The starting design was a 75-residue helical minibinder, modelled with its first and third helices lying against an Htaa domain-containing protein from Actinomycetes. All structures here were predicted, and each effect on binding was inferred from how the computed interface scored, with nothing measured experimentally.

Target sequence: MAEQDDVVDETGGPGLRWAIKRSFVDYVLRMPDGRAGAGEGAHPLEGGEIRYEAGEPREVDGALVLPFRGDVRFAGHFGMLYVRIADPEVTIRDGKAELTIADPYLKSEERTRLVTFTAVPLDAGPGESAWSASDVVLAPEGVELFNDVYQAGEPFEPLEIRVPAP

Starting binder sequence: SKYFKMLISVLSRINYVQETGIPEISGLKSMIKEAEEIYRAVEKETGLDDFSKKFLEQRAKKTKREAEAILKALQ

Modelled complex:
């Protein structure tokens, strides 16, 4: 069994905290040849969440753009299953958000929209901004990543965001 | 479990044809039939969890289409 040896609690730092989809992760980890890994700024947390490190927030045309860093990969079924969720970027406009990821196959600089949600503001400390989302759903563009097993609108896990205030 | 091994076996044969360019028309027809048989067997299977069943169904359909495309290109 492959384990990420980064089990020290890192919940206190800025970032995107997200378990992605627990039923999918559980499925991968139960496979005889299943593998999951996190690195490059993605930190596994207790309870199955992952924290992606925060980058520099910016504003673009009235939208708030929140970049994150980290590479999370799931693999199994003799190489037939491969899911890469890397360097998420959240764009918030009027409380509506989308999360995009780097090209899972490293073939282009084009980003894939993975999920959408409503970004609900939270109280944060001085100089910080925070949001939560409980309505995270798979975007149509993300369906192929999961081998058409899930359809658009499939519920994904809630997430939390904490970043330096722009 | 046996369905995943059956599918990877068909996929390996398709990859061999694509890498070598060695045409095996009867082999391609056999690969198409095997992928379809795997799809039908998985469709009727009652012992698979929902994710595995859907995954296998989708992968078998894609495998069949890949073999069909290669066969069509040889005609």
């Amino acid at each position: 069994m492959a384990e990420q040896d980064d089990v020290v609690d890192e919940t206190g730092g800025p970032g995107l905290r997200w378990a992605i989809k627990r039923s999918f992760v559980d499925y991968v980890l139960r496979m005889p040849d299943g593998r999951a890994g996190a690195g490059e700024g993605a930190h596994p947390l207790e309870g199955g969440e992952i924290r992606y490190e925060a980058g520099e927030p910016r504003e673009v045309d009235g939208a708030l753009v929140l970049p994150f860093r980290g590479d999370v990969r799931f693999a199994g079924h003799f190489g037939m299953l491969y899911v890469r969720i890397a360097d998420p970027e959240v764009t918030i406009r009027d409380g509506k958000a989308e999360l995009t990821i780097a090209d899972p196959y490293l073939k282009s600089e084009e980003r894939t929209r993975l999920v959408t949600f409503t970004a609900v503001p939270l109280d944060a400390g001085p100089g910080e901004s925070a949001w939560s989302a409980s309505d995270v759903v798979l975007a149509p563009e993300g369906v192929e990543l999961f081998n058409d097993v899930y359809q658009a609108g499939e519920p994904f896990e809630p997430l939390e965001i904490r970043v330096p205030a722009p | 479990s046996k369905y995943f091994k059956m599918l990877i076996s068909v996929l390996s044969r398709i990859n061999y044809v694509q890498e070598t360019g060695i045409p095996e028309i009867s082999g391609l027809k056999s690969m198409i039939k095997e992928a379809e048989e795997i799809y039908r067997a998985v469709e009727k299977e009652t012992g698979l969890d929902d994710f595995s069943k859907k995954f296998l169904e989708q992968r078998a359909k894609k495998t069949k289409r890949e073999a069909e495309a290669i066969l069509k290109a040889l005609q």

The site was largely hydrophobic and built mostly from loops. On binder helix 1, F4, K5, I8 and L11 together covered the target loop carrying H77, F78 and M80. On helix 3, F51 sat among target F24, Y27, L81, V149 and Y150, while F55 bridged target H77, M80 and L81 to N147 and V149. Around them, binder S52 hydrogen-bonded to target Y27, and binder K54 and Q58 lay against target V149 and D148, respectively. Each round was made from the best design so far, the parent, and compared with it.

Round 1 combined F4L and F55E, and the variant ranked worse than the starting design. It could not be placed reliably on the target, so its new contacts were unknown. Both phenylalanines had touched target H77 and M80. Leucine removed one ring, and glutamate replaced the other with a charge beside several nonpolar side chains. Either could have been costly, and the pairing left their shares unresolved.

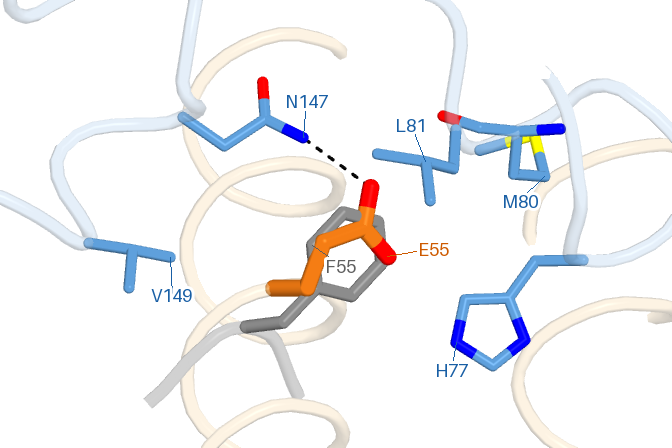
The F55E change beside target H77, M80, L81, N147 and V149, with the old side chain in gray, the new one in orange and target residues in blue. The close-ups each come from a single predicted structure, whose polar contacts are dashed; a bond that most other predictions lack is treated as absent in the text.

In round 2, F4Y scored below the parent, which was still the starting design. The phenylalanine had rested against target H77, F78 and M80, whereas the tyrosine variant gave no dependable binding arrangement. Tyrosine keeps the ring and adds only a hydroxyl, which suggested that the site had little tolerance for extra length or polarity at the ring's tip.

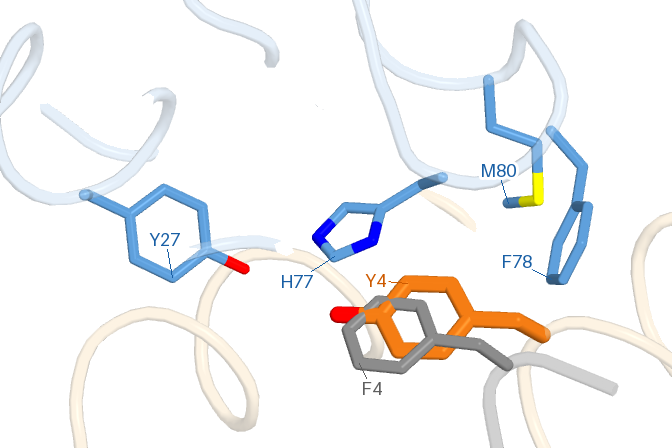
F4Y on the binder, shown with target Y27, H77, F78 and M80.

Round 3 made I8A, which was predicted to bind far more tightly and became the new parent. From helix 1, alanine touched the same target residues as isoleucine had, F78 and M80, so no new partner accounted for the gain. Perhaps the branched isoleucine had crowded the loop, and a single methyl group let the helix settle more comfortably. Alanine also favors helical structure, which may have contributed.

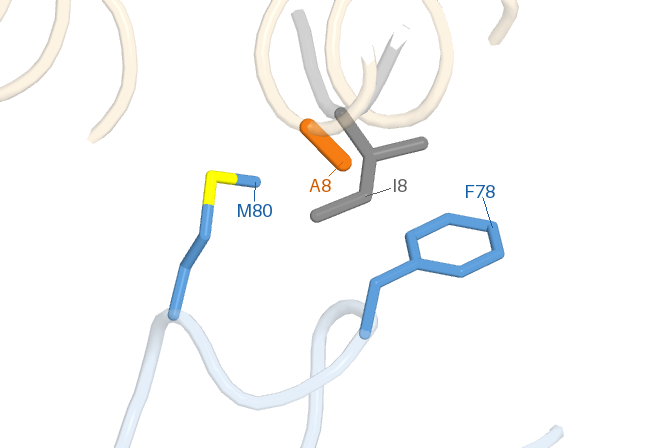
The I8A change next to target F78 and M80.

F4I, tried in round 4 on the parent now carrying A8, ranked far worse. Isoleucine still reached target H77, F78 and M80, but binder A8 lost its contact with M80. A side chain that branches close to the backbone cannot reproduce a flat aromatic face, and it may have shifted the way helix 1 met the loop, with consequences a turn away.

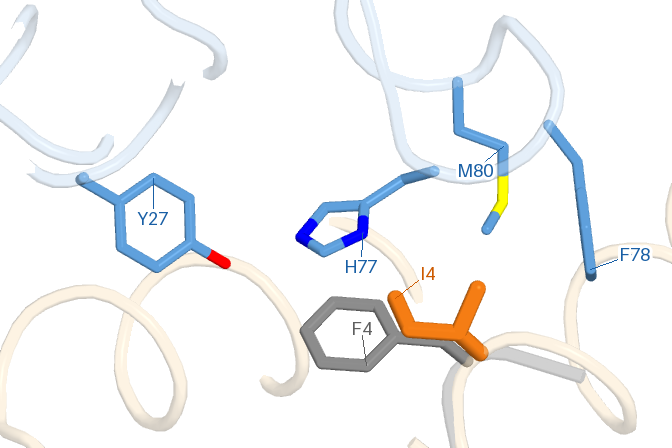
Binder change F4I among target Y27, H77, F78 and M80.

With F4V in round 5, the design was expected to be a much weaker binder than the parent. No trustworthy placement emerged for this variant. Valine is branched like isoleucine and smaller still, so it probably could not span target H77, F78 and M80 as the ring had. Hydrophobic character alone seemed insufficient here, and F4 stayed.

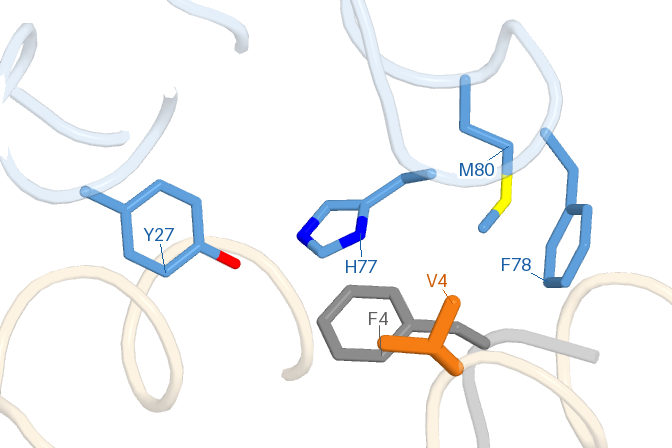
F4V, with target Y27, H77, F78 and M80 drawn around it.

Round 6 introduced L11V, and it scored above the parent. Leucine, further along helix 1, had pressed against target M80, while the shorter valine only grazed it. The design thus improved while a contact faded. As at position 8, trimming a side chain that faced M80 may have given the methionine room and helped the surrounding interface fit. V11 was carried forward alongside A8.

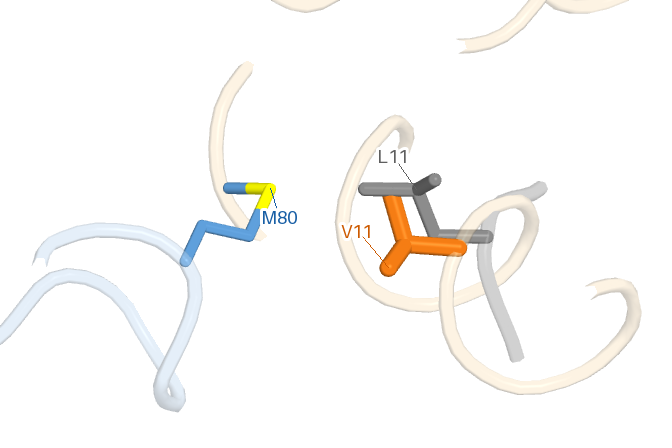
The L11V change opposite target M80.

Round 7 repeated F4Y, now with A8 and V11 present, and the change was expected to reduce affinity greatly. This time the model showed tyrosine keeping the contacts with target H77, F78 and M80 and adding hydrogen bonds to target Y27 and H77. Those contacts alone did not explain the loss. A hydroxyl must shed water to enter an interface, and the new bonds may not have repaid that cost, or may have held the ring in a poorer position.

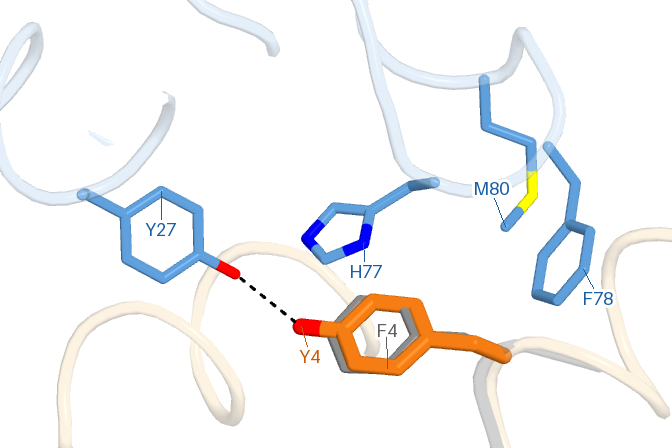
A close view of F4Y and target residues Y27, H77, F78 and M80.

I14L and R59V came together in round 8, and the pair ranked better than the parent. Position 14, on helix 1, made no consistent contact with the target as either residue. On helix 3, arginine had only brushed target M80 and N147, whereas valine sat against N147. A compact side chain may have suited that spot better than a long, charged one, but leucine could also have helped the binder's own fold. Neither was tested alone, and both passed into the new parent.

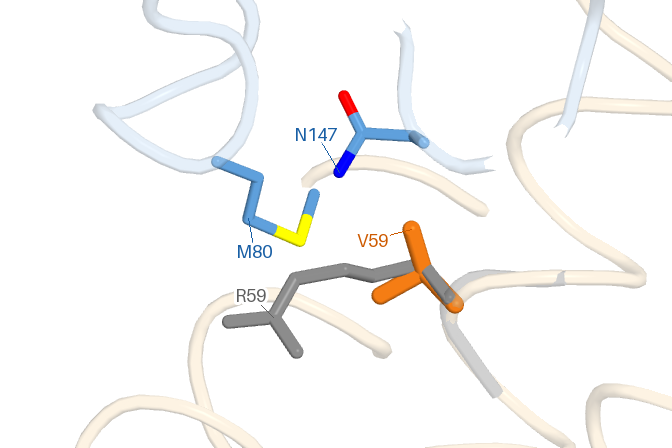
Binder change R59V near target M80 and N147.

Round 9 paired D49F with F51V and scored far below that parent. In a binder loop, D49 had made glancing contact with target Y27, and its replacement found no lasting partner. At position 51, valine kept target Y27 but lost F24, L81, V149 and Y150. Binder K54 gained a hydrogen bond to the backbone of target V149, evidently too little to compensate. Vacating the hydrophobic pocket was the likelier cause, although D49F could have contributed.

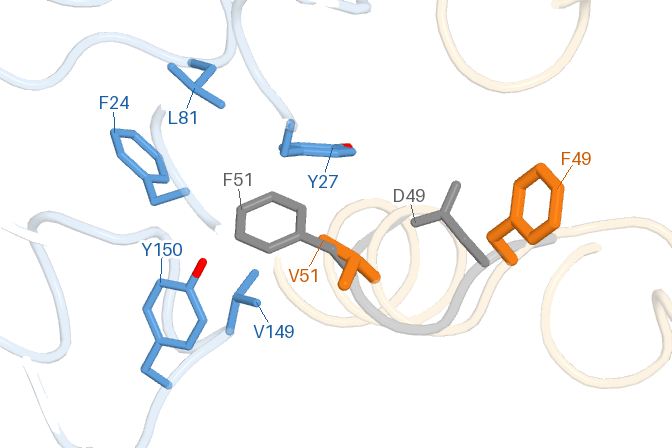
F51V and D49F, shown with target F24, Y27, L81, V149 and Y150.

The L7Y variant of round 10 was predicted to bind far more weakly. In the parent, L7 on helix 1 lay against target M80; with tyrosine there, the complex was too uncertain to interpret. A large, rigid ring with a polar tip probably fitted poorly beside the methionine, in keeping with the preference for less bulk at neighboring binder positions 8 and 11.

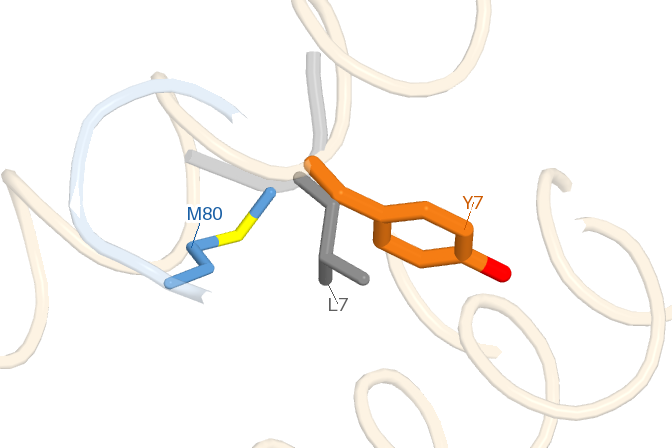
The L7Y change beside target M80.

In round 11, F51N ranked far worse than the parent. Of the target residues that had surrounded the phenylalanine, asparagine touched only Y27, and binder S52 lost its hydrogen bond to that same tyrosine. Because this change stood alone, it tied the loss to position 51. A short polar amide was presumably a poor substitute in a pocket lined with aromatic and aliphatic side chains.

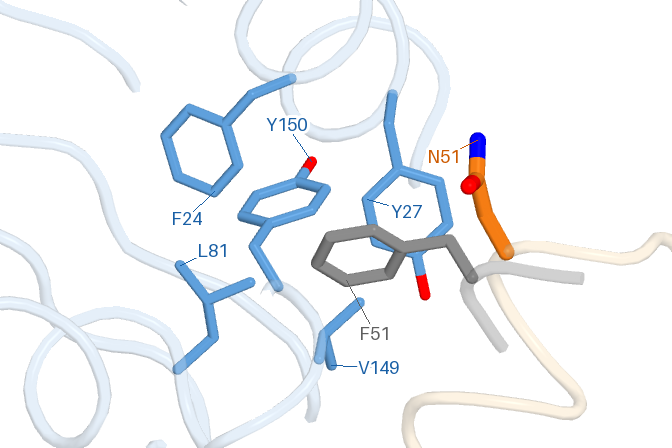
F51N amid target F24, Y27, L81, V149 and Y150.

Round 12 restored the starting residue with A8I, a change expected to reduce affinity. Isoleucine met target F78 and M80 just as alanine had, but over on helix 3, binder F51 lost contact with target L81. This hinted that bulk on helix 1 could disturb the seating of the other helix. The direction agreed with round 3, though the difference was smaller in this background, and A8 was kept.

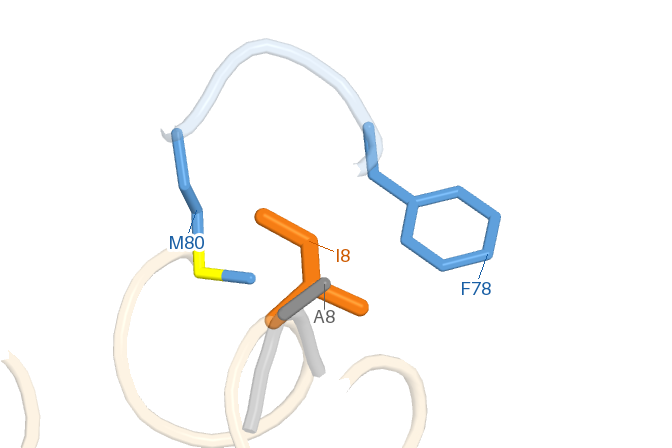
Binder change A8I against target F78 and M80.

Q58K, in round 13, scored about level with the parent. Lysine lay against target D148, as glutamine had. Although this put a positive charge near a carboxylate, no salt bridge appeared in the model, and surrounding water may have screened much of the attraction. The parent retained Q58.

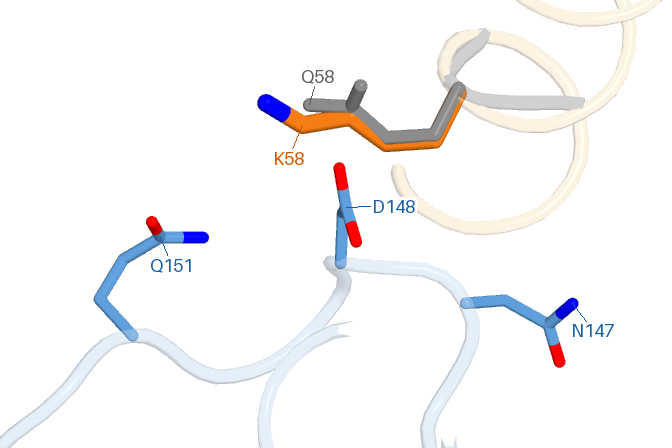
Q58K, shown with target N147, D148 and Q151.

Round 14 made F51A, giving what was expected to be a far weaker binder. Alanine held on to target Y27 but no longer reached F24, L81, V149 or Y150, and the hydrogen bond from binder S52 to Y27 again disappeared. Since nonpolar alanine behaved like polar asparagine, the shared problem was probably the missing ring, which filled the pocket and may have helped keep S52 in position.

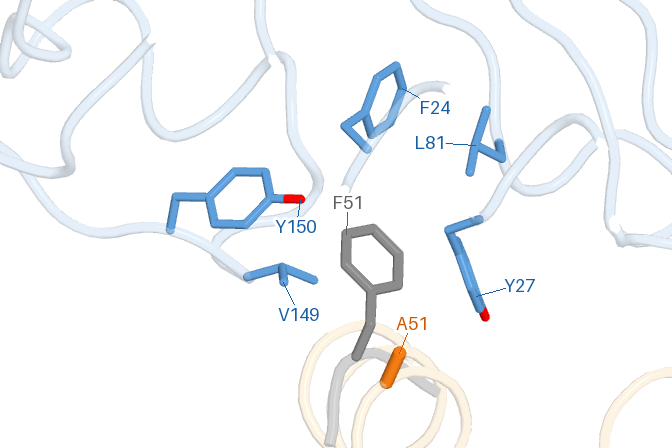
The F51A change with target F24, Y27, L81, V149 and Y150.

For round 15, L7W was combined with F51L, and the result ranked far worse. The parent's L7 had touched target M80 and its F51 had occupied the pocket by target F24 and Y150, but the variant had no reliable docked position to compare. Tryptophan may have been too large at one site and leucine too small or wrongly shaped at the other. Both readings fitted earlier rounds, but this pair could not show whether leucine alone would have been tolerated.

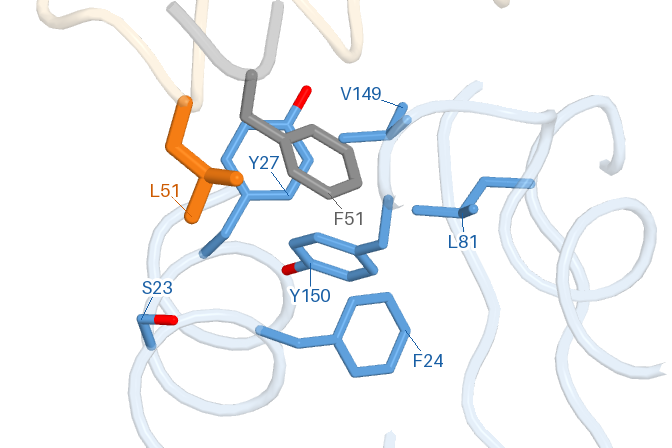
F51L surrounded by target S23, F24, Y27, L81, V149 and Y150.

Round 16 tried Q58H, which left predicted affinity essentially unchanged. Histidine kept the contact with target D148 and added N147. Elsewhere, binder F51, F55 and V59 lost their contacts with target L81, V149 and N147, respectively. These shifts may have offset one another or simply been minor; the contacts did not settle which. The parent stood.

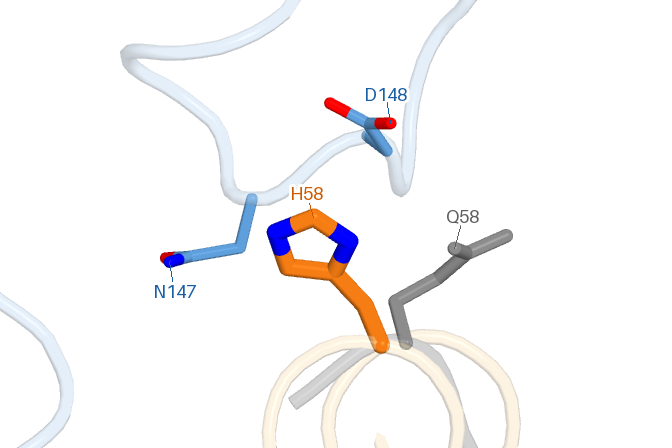
Binder change Q58H beside target N147 and D148.

The best design overall was the one from round 8, which carried I8A, L11V, I14L and R59V and ranked far better than the start.

Final binder sequence: SKYFKMLASVVSRLNYVQETGIPEISGLKSMIKEAEEIYRAVEKETGLDDFSKKFLEQVAKKTKREAEAILKALQ

Its interface was predicted with confidence. Binder F4, K5, L7, A8 and V11 lined the target loop from H77 to M80, while F51, S52, K54, F55 and Q58 kept their original partners. Further along helix 3, V59 touched target N147 and K62 formed a salt bridge with target E144.

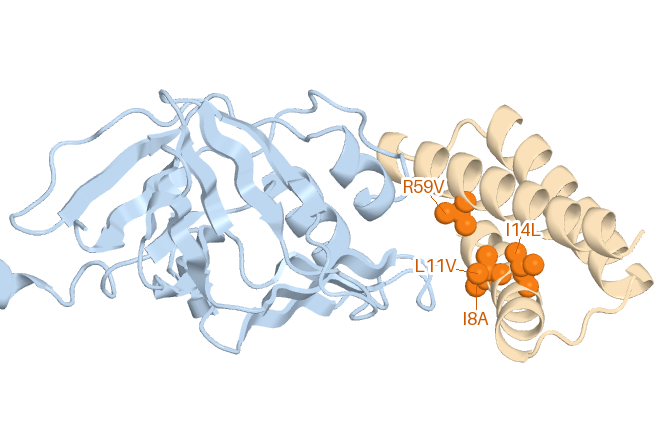
The whole final complex, with the target in pale blue, the binder in pale orange and the side chains that differ from the start as orange spheres.

Taken together, the predictions favored a binder anchored by phenylalanines. Position 4 did best with an unsubstituted ring against target H77, F78 and M80, and both branched aliphatic residues and tyrosine scored below it, even when tyrosine added hydrogen bonds. Position 51 did best with a ring filling the pocket of target F24, Y27, L81, V149 and Y150, where small replacements, polar or not, were heavily penalized. Binder F55 looked like another anchor from its contacts, though it was changed only as part of a pair.

Around target M80, the predictions favored modest nonpolar side chains on the binder: alanine over isoleucine at 8, valine over leucine at 11, and leucine over a bulky aromatic at 7. L14 and V59 were favored as a pair, and position 58 accepted glutamine, lysine or histidine about equally. The polar links from binder S52 and K62 were present in the model but never tested directly. The designs expected to bind best kept the aromatic anchors intact and avoided crowding the target's F78 and M80.